# Changing a nanobody against a Kordia TonB-dependent receptor

The target was a TonB-dependent receptor from Kordia.

Target sequence: MKKGILYCVTLFLLTACAKKVVRCALIGENMNPKKLQSVVTINENRLIADTTVVNVSGKVLGSYIHDGNDTITDILEYANVAFTNLKTQEVLGTTSKVDGLYNIFIPAATYNIEFQFIGYNRVIIENVKLDTSEIVNLSANLGQGIGKEYFEIRKHRANRELIRKTN

Starting nanobody, numbered sequentially rather than by an antibody scheme: QVQLVESGGGSVQAGGSLRLSCAASGYTLNDYAFAWFRQAPGKGDERVAVIFPLFGYTNYADSVKGRFTISQDNAKNTVYLQMNSLKPEDTALYYCASFYQLPVPNSEDNWGQGTQVTVSS

Structure prediction before any mutation:
């Protein structure tokens, strides 16, 4: 019953862990939210057509450890991809399909973008500015875990780069 | 507010069957996706089965495909895992989890405490 008691008791005073005490005690051998890190990629091409919407597409995968040290990567079907407009707070979103692909057309704006599937770390990409002149491929390979992983996009010269944020 | 409680675990000989239940209080079952996970000694968590009621979709780990069936009973507010042709390697703590099946940021995942399944040769 209580293998996780010492660890979860230590974490019980933390708000995130306190809300999930049962999860801490029952689910993970290792409560490190970075046990298997997610990989996020972005690729963009300029649209030459001037529209009020942006096309965002990508693939959602999940990776977990099988039989000790072997990493297995699966296609995640019906993974949630949510876009929160930072100005209006409106939420738009879609799910990946049976092939792990998603596609959505959303207004040009600045968004927080979240990838979510149960049993995997949540990936949150903050302050993503999407312009009408862009077609964006944004793909994620979610690592097994119960944590959150934060990214930002830094524009350096003509390129966008995804930067993992540290706490 | 919402709660998941597993039952139906126990000891069984290889080749036998068990049916696990996940009672989901505070849920409208069709709004959530549900999954069964298992954790065997010395191994990481494995997603065994998932059901997406809104989309009419189920998926299984290769290790259990053809032997295990996930289902739900809306009248009883319960998700099931029917486990047939059990093998010693199916020995694990089995637990259910839920998540909102629509793309909403900051939605909470919920986890049950788990039920032990032991398969002896």

All structures and binding effects described here were computed, and none was measured.

## Tyr57Arg and Gln101Tyr

The variant with Tyr57Arg and Gln101Tyr was predicted to associate less readily than the starting design, which remained the parent sequence. In CDR2, binder Tyr57 had hydrogen-bonded to target Glu77 and rested against Glu77 and Tyr78, while Gln101 in CDR3 only grazed the target. The variant could not be placed reliably, and neither change could be blamed alone.

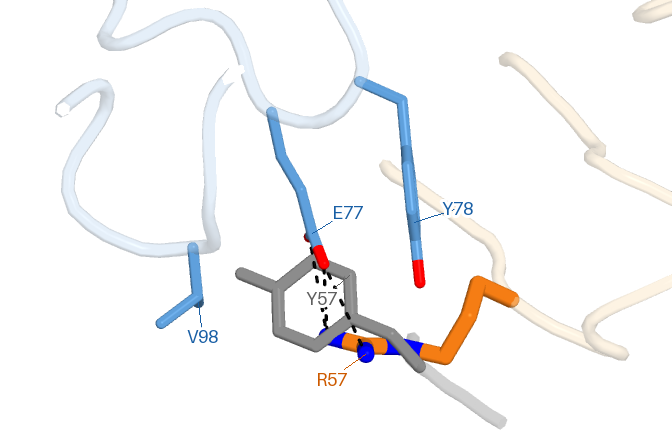
Tyr57Arg near target Glu77 and Tyr78, with the old side chain gray, the new one orange and target residues blue. Only one of the repeated predictions is pictured each time, with dashes for its possible hydrogen bonds; the text follows the consensus of the predictions, so the two can differ.

## Phe55Asn

Engineered into the parent sequence, Phe55Asn loosened predicted binding. The CDR2 phenylalanine had lain against target Tyr78. No dependable structure emerged, but a small polar amide was probably a poor substitute for an aromatic ring.

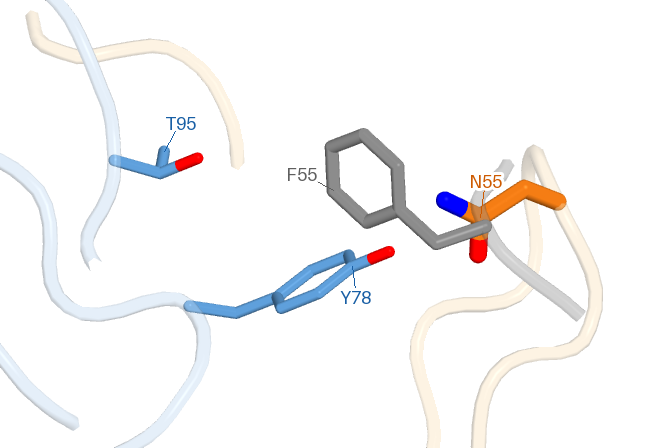
Phe55Asn with target Tyr78 and Thr95.

## Ala35Trp

For the binder carrying Ala35Trp, modelled association was strongly disfavored relative to the parent sequence. Ala35, in CDR1, had just reached target Ile118. The variant's placement was uncertain, although a bulky indole may have crowded the space that Ile118 needed.

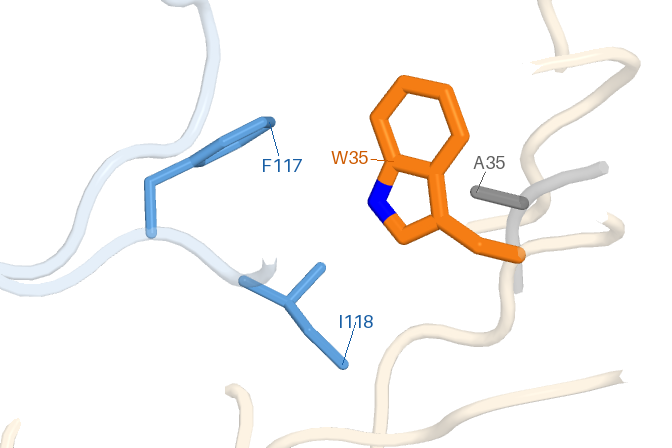
Ala35Trp beside target Phe117 and Ile118.

## Pro105Thr

Pro105Thr seemed to leave predicted affinity lower. The CDR3 proline had sat against target Val91, and the variant gave no trustworthy complex. Threonine may have weakened that nonpolar contact or relaxed a loop shape held by the proline ring.

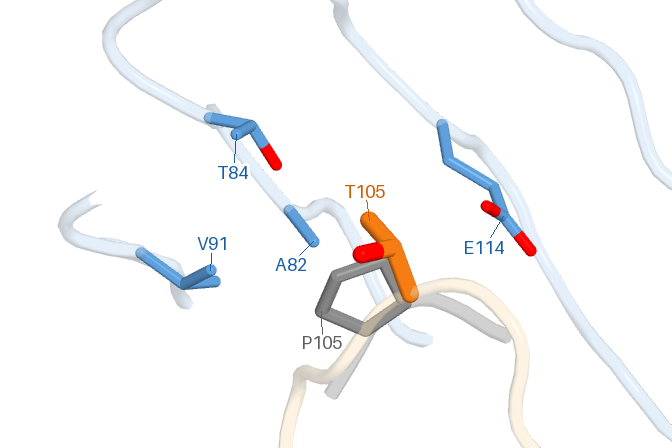
Pro105Thr among target Ala82, Thr84, Val91 and Glu114.

## Phe55Tyr

With Phe55Tyr, computed binding improved, and this variant became the parent sequence. Tyrosine kept the CDR2 ring against target Tyr78. Elsewhere, framework Gln39 gained a hydrogen bond to the backbone of target Asn30, and framework Asp45 met target Met31. The added hydroxyl had no evident partner, so local contacts did not explain the gain.

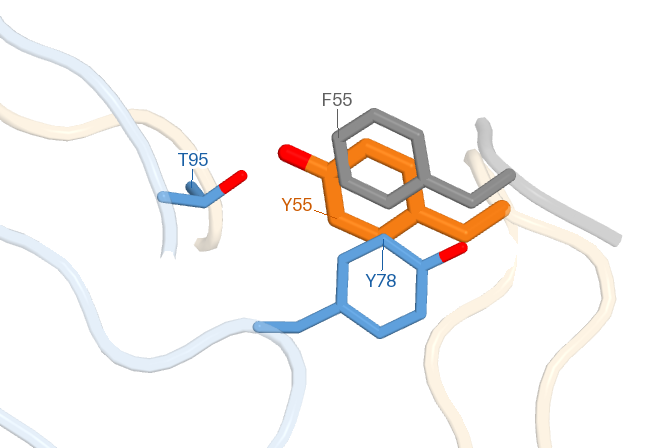
Phe55Tyr with target Tyr78 and Thr95.

## Glu108Tyr

The Glu108Tyr variant was predicted to associate far less readily than the parent sequence. Glu108, in CDR3, had made no lasting target contact, and the variant could not be positioned with confidence. The contacts left this loss unexplained, though removing a negative charge near target Arg122 may have mattered.

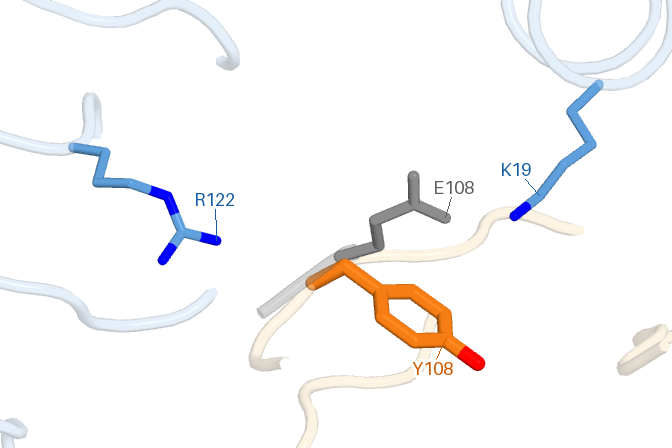
Glu108Tyr laid onto the earlier design's pose, with target Lys19 and Arg122.

## Phe52Val

Introduced into the parent sequence, Phe52Val greatly loosened modelled binding. The CDR2 ring had touched both target Tyr78 and Phe117, whereas valine held no steady contact. New contacts appeared elsewhere, including binder Arg47 against target Tyr120, but framework contacts with target Asn30, Met31 and Ile118 were lost. Valine was probably too short to bridge the two target rings.

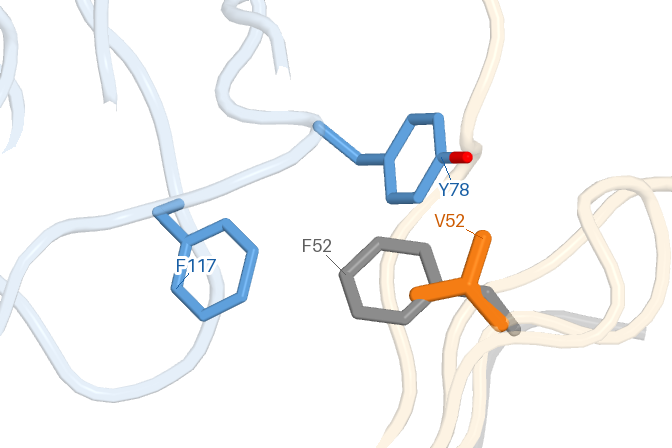
Phe52Val with target Tyr78 and Phe117.

## Phe99Leu and Asp109Tyr

For the binder carrying Phe99Leu and Asp109Tyr, predicted association was favored over the parent sequence, and both CDR3 changes were carried forward. Leu99 kept the contact with target Ile118 and added Gln116. Binder Tyr109 gave up the aspartate's salt bridge to target Arg122 but stayed against Ile118, reached Ile146 and hydrogen-bonded to the Gly119 backbone.

The binder also shifted. Its Ala33, Ala35 and Arg47 engaged target Ile118, while its Phe37 left that residue and contacts with target Asn30 and Met31 lapsed. Better enclosure of the hydrophobic Ile118 plausibly outweighed these losses, but neither change could be credited alone.

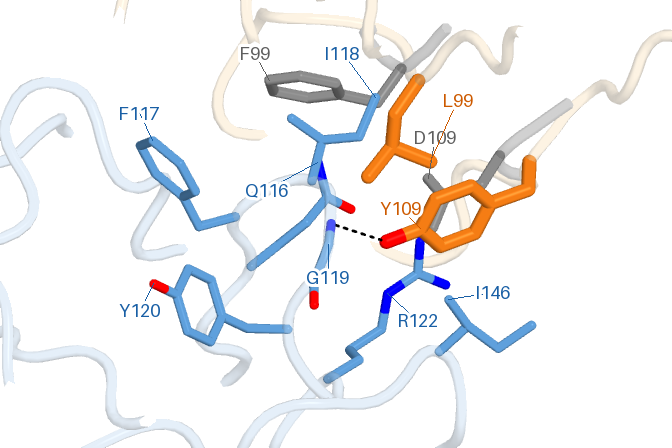
Phe99Leu and Asp109Tyr with target Gln116, Ile118, Gly119, Arg122 and Ile146.

## Ser98Leu

Ser98Leu appeared to leave computed affinity much lower. This CDR3 serine had only brushed target Ile118, and no reliable complex was obtained with leucine. The larger side chain may have disturbed the base of the loop.

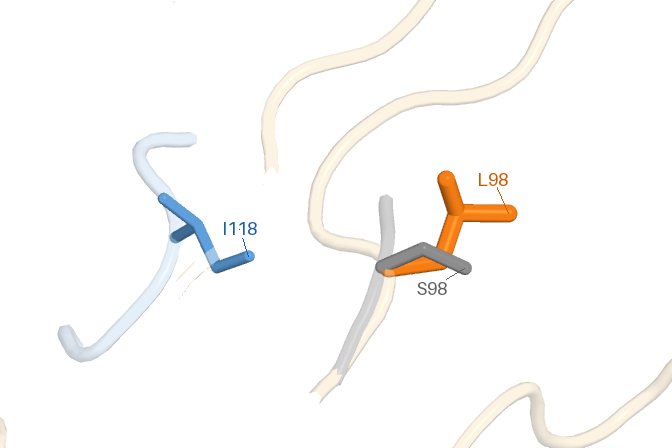
Ser98Leu laid onto the earlier design's pose, with target Ile118.

## Ser107Asp

With Ser107Asp, predicted binding stayed about the same, and the parent sequence was kept. In CDR3, Ser107 had hydrogen-bonded to target Gln116 and Arg122, with a backbone bond to Arg122 as well. Aspartate instead lay against Arg122 and formed a salt bridge, while binder Asn106 lost its backbone bond to target Glu114. The gains and losses apparently cancelled.

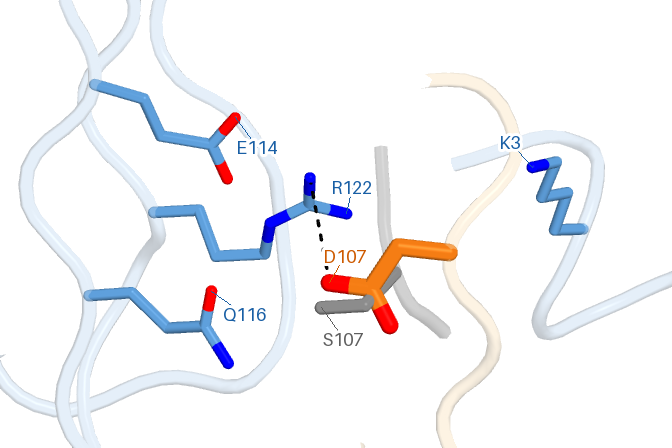
Ser107Asp with target Glu114, Gln116 and Arg122, the old binder laid onto the new pose.

## Leu99Tyr

The Leu99Tyr variant was expected to associate less readily than the parent sequence. Tyrosine retained contacts with target Gln116 and Ile118, added Phe117 and hydrogen-bonded to the Ile118 backbone. A backbone bond to target Gln116 passed from binder Tyr100 to Val104. The richer contacts did not explain the decline, though fitting a larger ring here may have carried a cost.

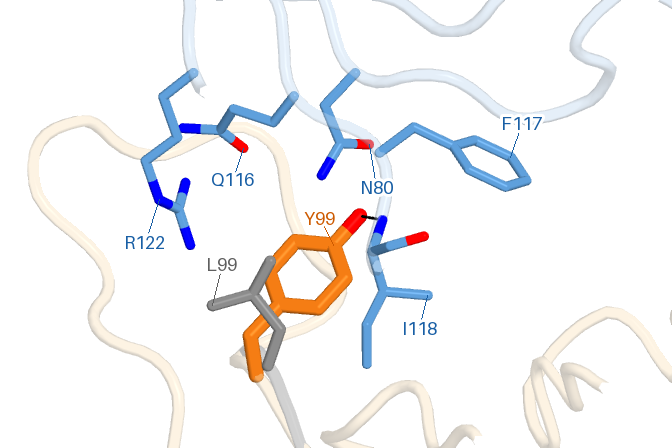
Leu99Tyr with target Gln116, Phe117 and Ile118, the old binder laid onto the new pose.

## Leu99Tyr and Pro103Arg

Built into the parent sequence together, Leu99Tyr and Pro103Arg sharply loosened predicted binding. Binder Tyr99 again reached target Phe117. In CDR3, Pro103 had nestled against target Asn80, Gly93 and Thr94, whereas arginine merely skimmed Asn80, Ala82 and Val91. Since Leu99Tyr alone had cost less, losing the proline's compact fit probably added to the damage.

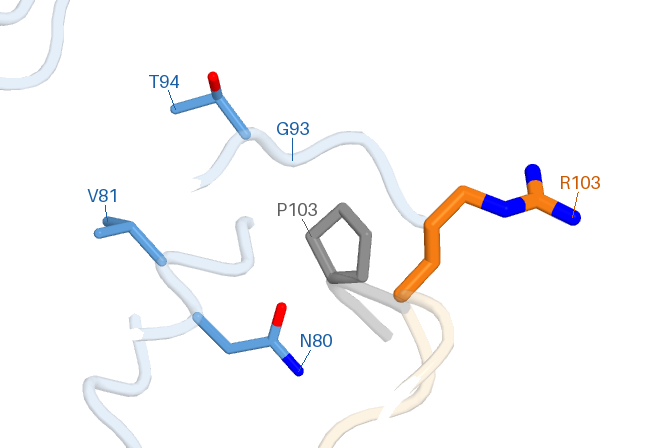
Pro103Arg with target Asn80, Val81, Gly93 and Thr94.

## Ala35Tyr

For the binder carrying Ala35Tyr, computed association was heavily disfavored relative to the parent sequence. Binder Ala35 by then sat directly against target Ile118. Like tryptophan earlier, tyrosine yielded no convincing arrangement, suggesting that this position had no room for a large ring.

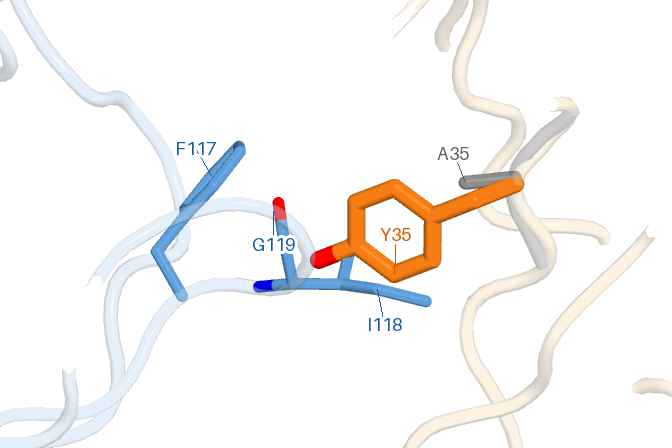
Ala35Tyr laid onto the earlier design's pose, with target Phe117, Ile118 and Gly119.

## Ser107Val

Ser107Val seemed to leave predicted affinity higher, and it joined the parent sequence. Valine replaced serine's side-chain hydrogen bonds with packing against target Gln116 and Arg122, while keeping the backbone bond to Arg122. Binder Glu108 gained a salt bridge to that arginine, and binder Val104 a backbone bond to Gln116, although binder residues 99 to 101 lost some contacts. Long polar side chains also have nonpolar stems, which probably suited valine.

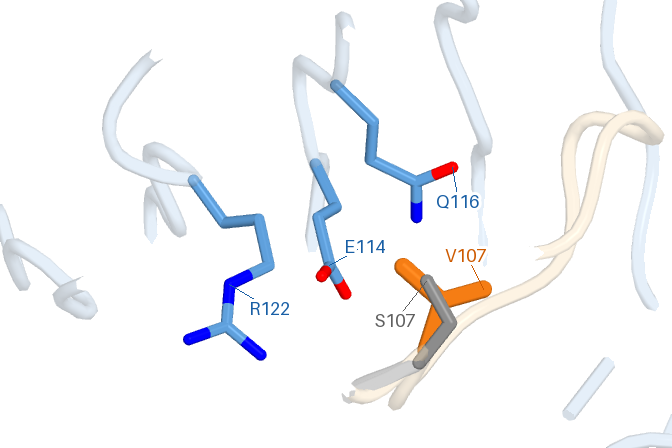
Ser107Val with target Glu114, Gln116 and Arg122, the old binder laid onto the new pose.

## Tyr100Trp and Leu102Tyr

With Tyr100Trp and Leu102Tyr, modelled binding was essentially unchanged, and neither was retained. In CDR3, position 100 still only grazed target Asn80, and position 102 still bonded to it through the backbone. Such bonds can survive a change of side chain, which may explain the tolerance.

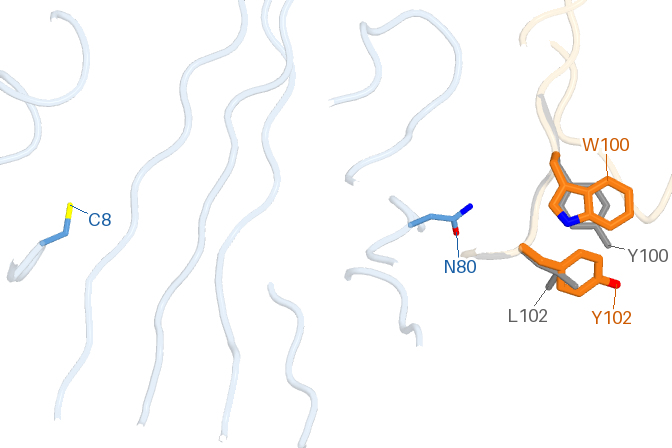
Tyr100Trp and Leu102Tyr with target Cys8 and Asn80.

## Val107Arg

The Val107Arg variant was predicted to associate much less readily than the parent sequence. Arginine kept the backbone bond to target Arg122 but lost valine's packing. The binder moved, breaking backbone bonds from its Asp45 and Leu102 to target Gln144 and Asn80. Extra length and a positive charge beside Arg122 were likely causes.

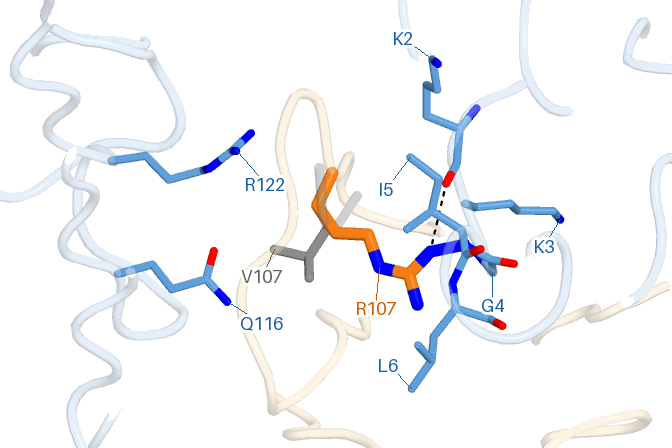
Val107Arg with target Lys2, Lys3, Gln116 and Arg122.

## Tyr55Phe

Engineered into the parent sequence, the reversion Tyr55Phe roughly preserved predicted binding, and Tyr55 was kept. Either ring rested against target Tyr78. The hydroxyl thus appeared dispensable in this background, despite the earlier gain with tyrosine.

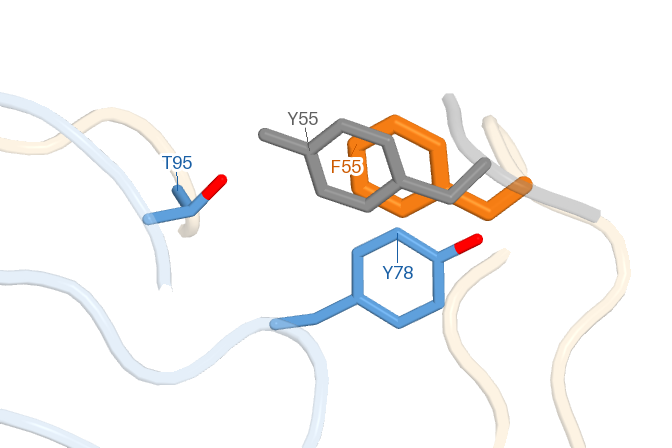
Tyr55Phe with target Tyr78 and Thr95.

## Val107Pro

For the binder carrying Val107Pro, computed association was disfavored relative to the parent sequence. Proline still touched target Gln116 and Arg122, but the backbone bond to Arg122 disappeared, as did the salt bridges from binder Glu108 to target Arg122 and Lys148. Proline lacks a backbone amide hydrogen, which plausibly triggered these losses. A new bond from binder Asn106 to target Arg122 apparently did not compensate.

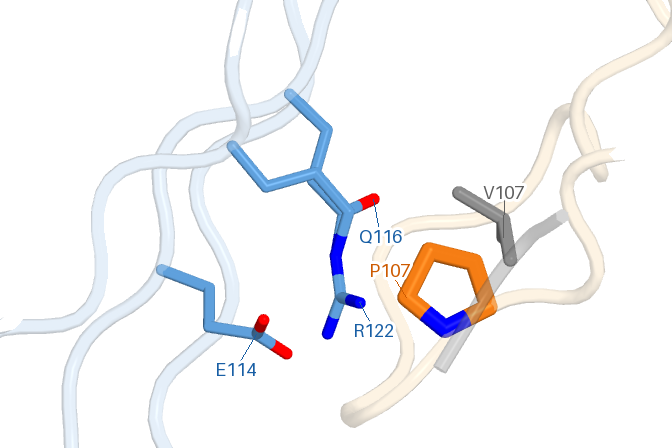
Val107Pro with target Glu114, Gln116 and Arg122.

## The resulting design

The best design combined Phe55Tyr, Phe99Leu, Ser107Val and Asp109Tyr. Its predicted binding was far better than that of the starting nanobody, and its interface was modelled with confidence.

Final sequence: QVQLVESGGGSVQAGGSLRLSCAASGYTLNDYAFAWFRQAPGKGDERVAVIFPLYGYTNYADSVKGRFTISQDNAKNTVYLQMNSLKPEDTALYYCASLYQLPVPNVEYNWGQGTQVTVSS

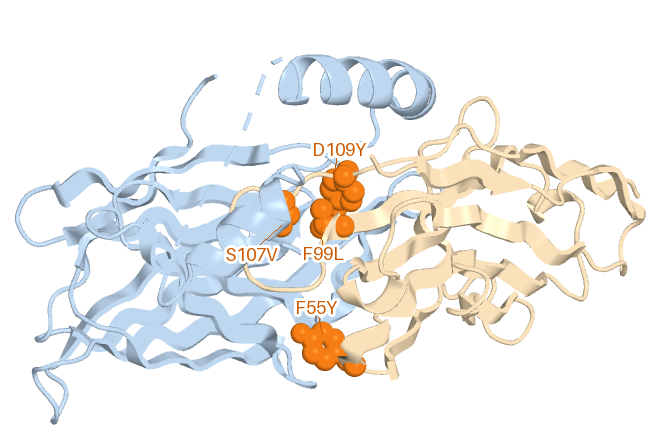
The whole final complex, with the target pale blue, the binder pale orange and side chains that differ from the start as orange spheres.

## What this target wanted from a binder

The predictions favored a close, largely nonpolar enclosure for target Ile118, formed by binder Ala33, Ala35, Val50, Phe52, Leu99 and Tyr109. Tyr109 also hydrogen-bonded to the backbone of that target loop, though its benefit was seen only together with Leu99. Beside target Tyr78, aromatic rings were preferred at binder positions 52 and 55, with phenylalanine or tyrosine serving at 55.

Along CDR3, the models favored prolines at 103 and 105 against the target's strands, and accepted the larger aromatic pair at 100 and 102. Near target Arg122, they preferred a compact nonpolar residue with an available backbone amide at binder position 107, followed by glutamate at 108.

The predictions argued against large rings at binder position 35, leucine at 98, tyrosine at 99 or 108, arginine or proline at 107, and probably arginine at 103. They also disfavored Tyr57Arg paired with Gln101Tyr, and trading the rings at 52 or 55 for smaller side chains.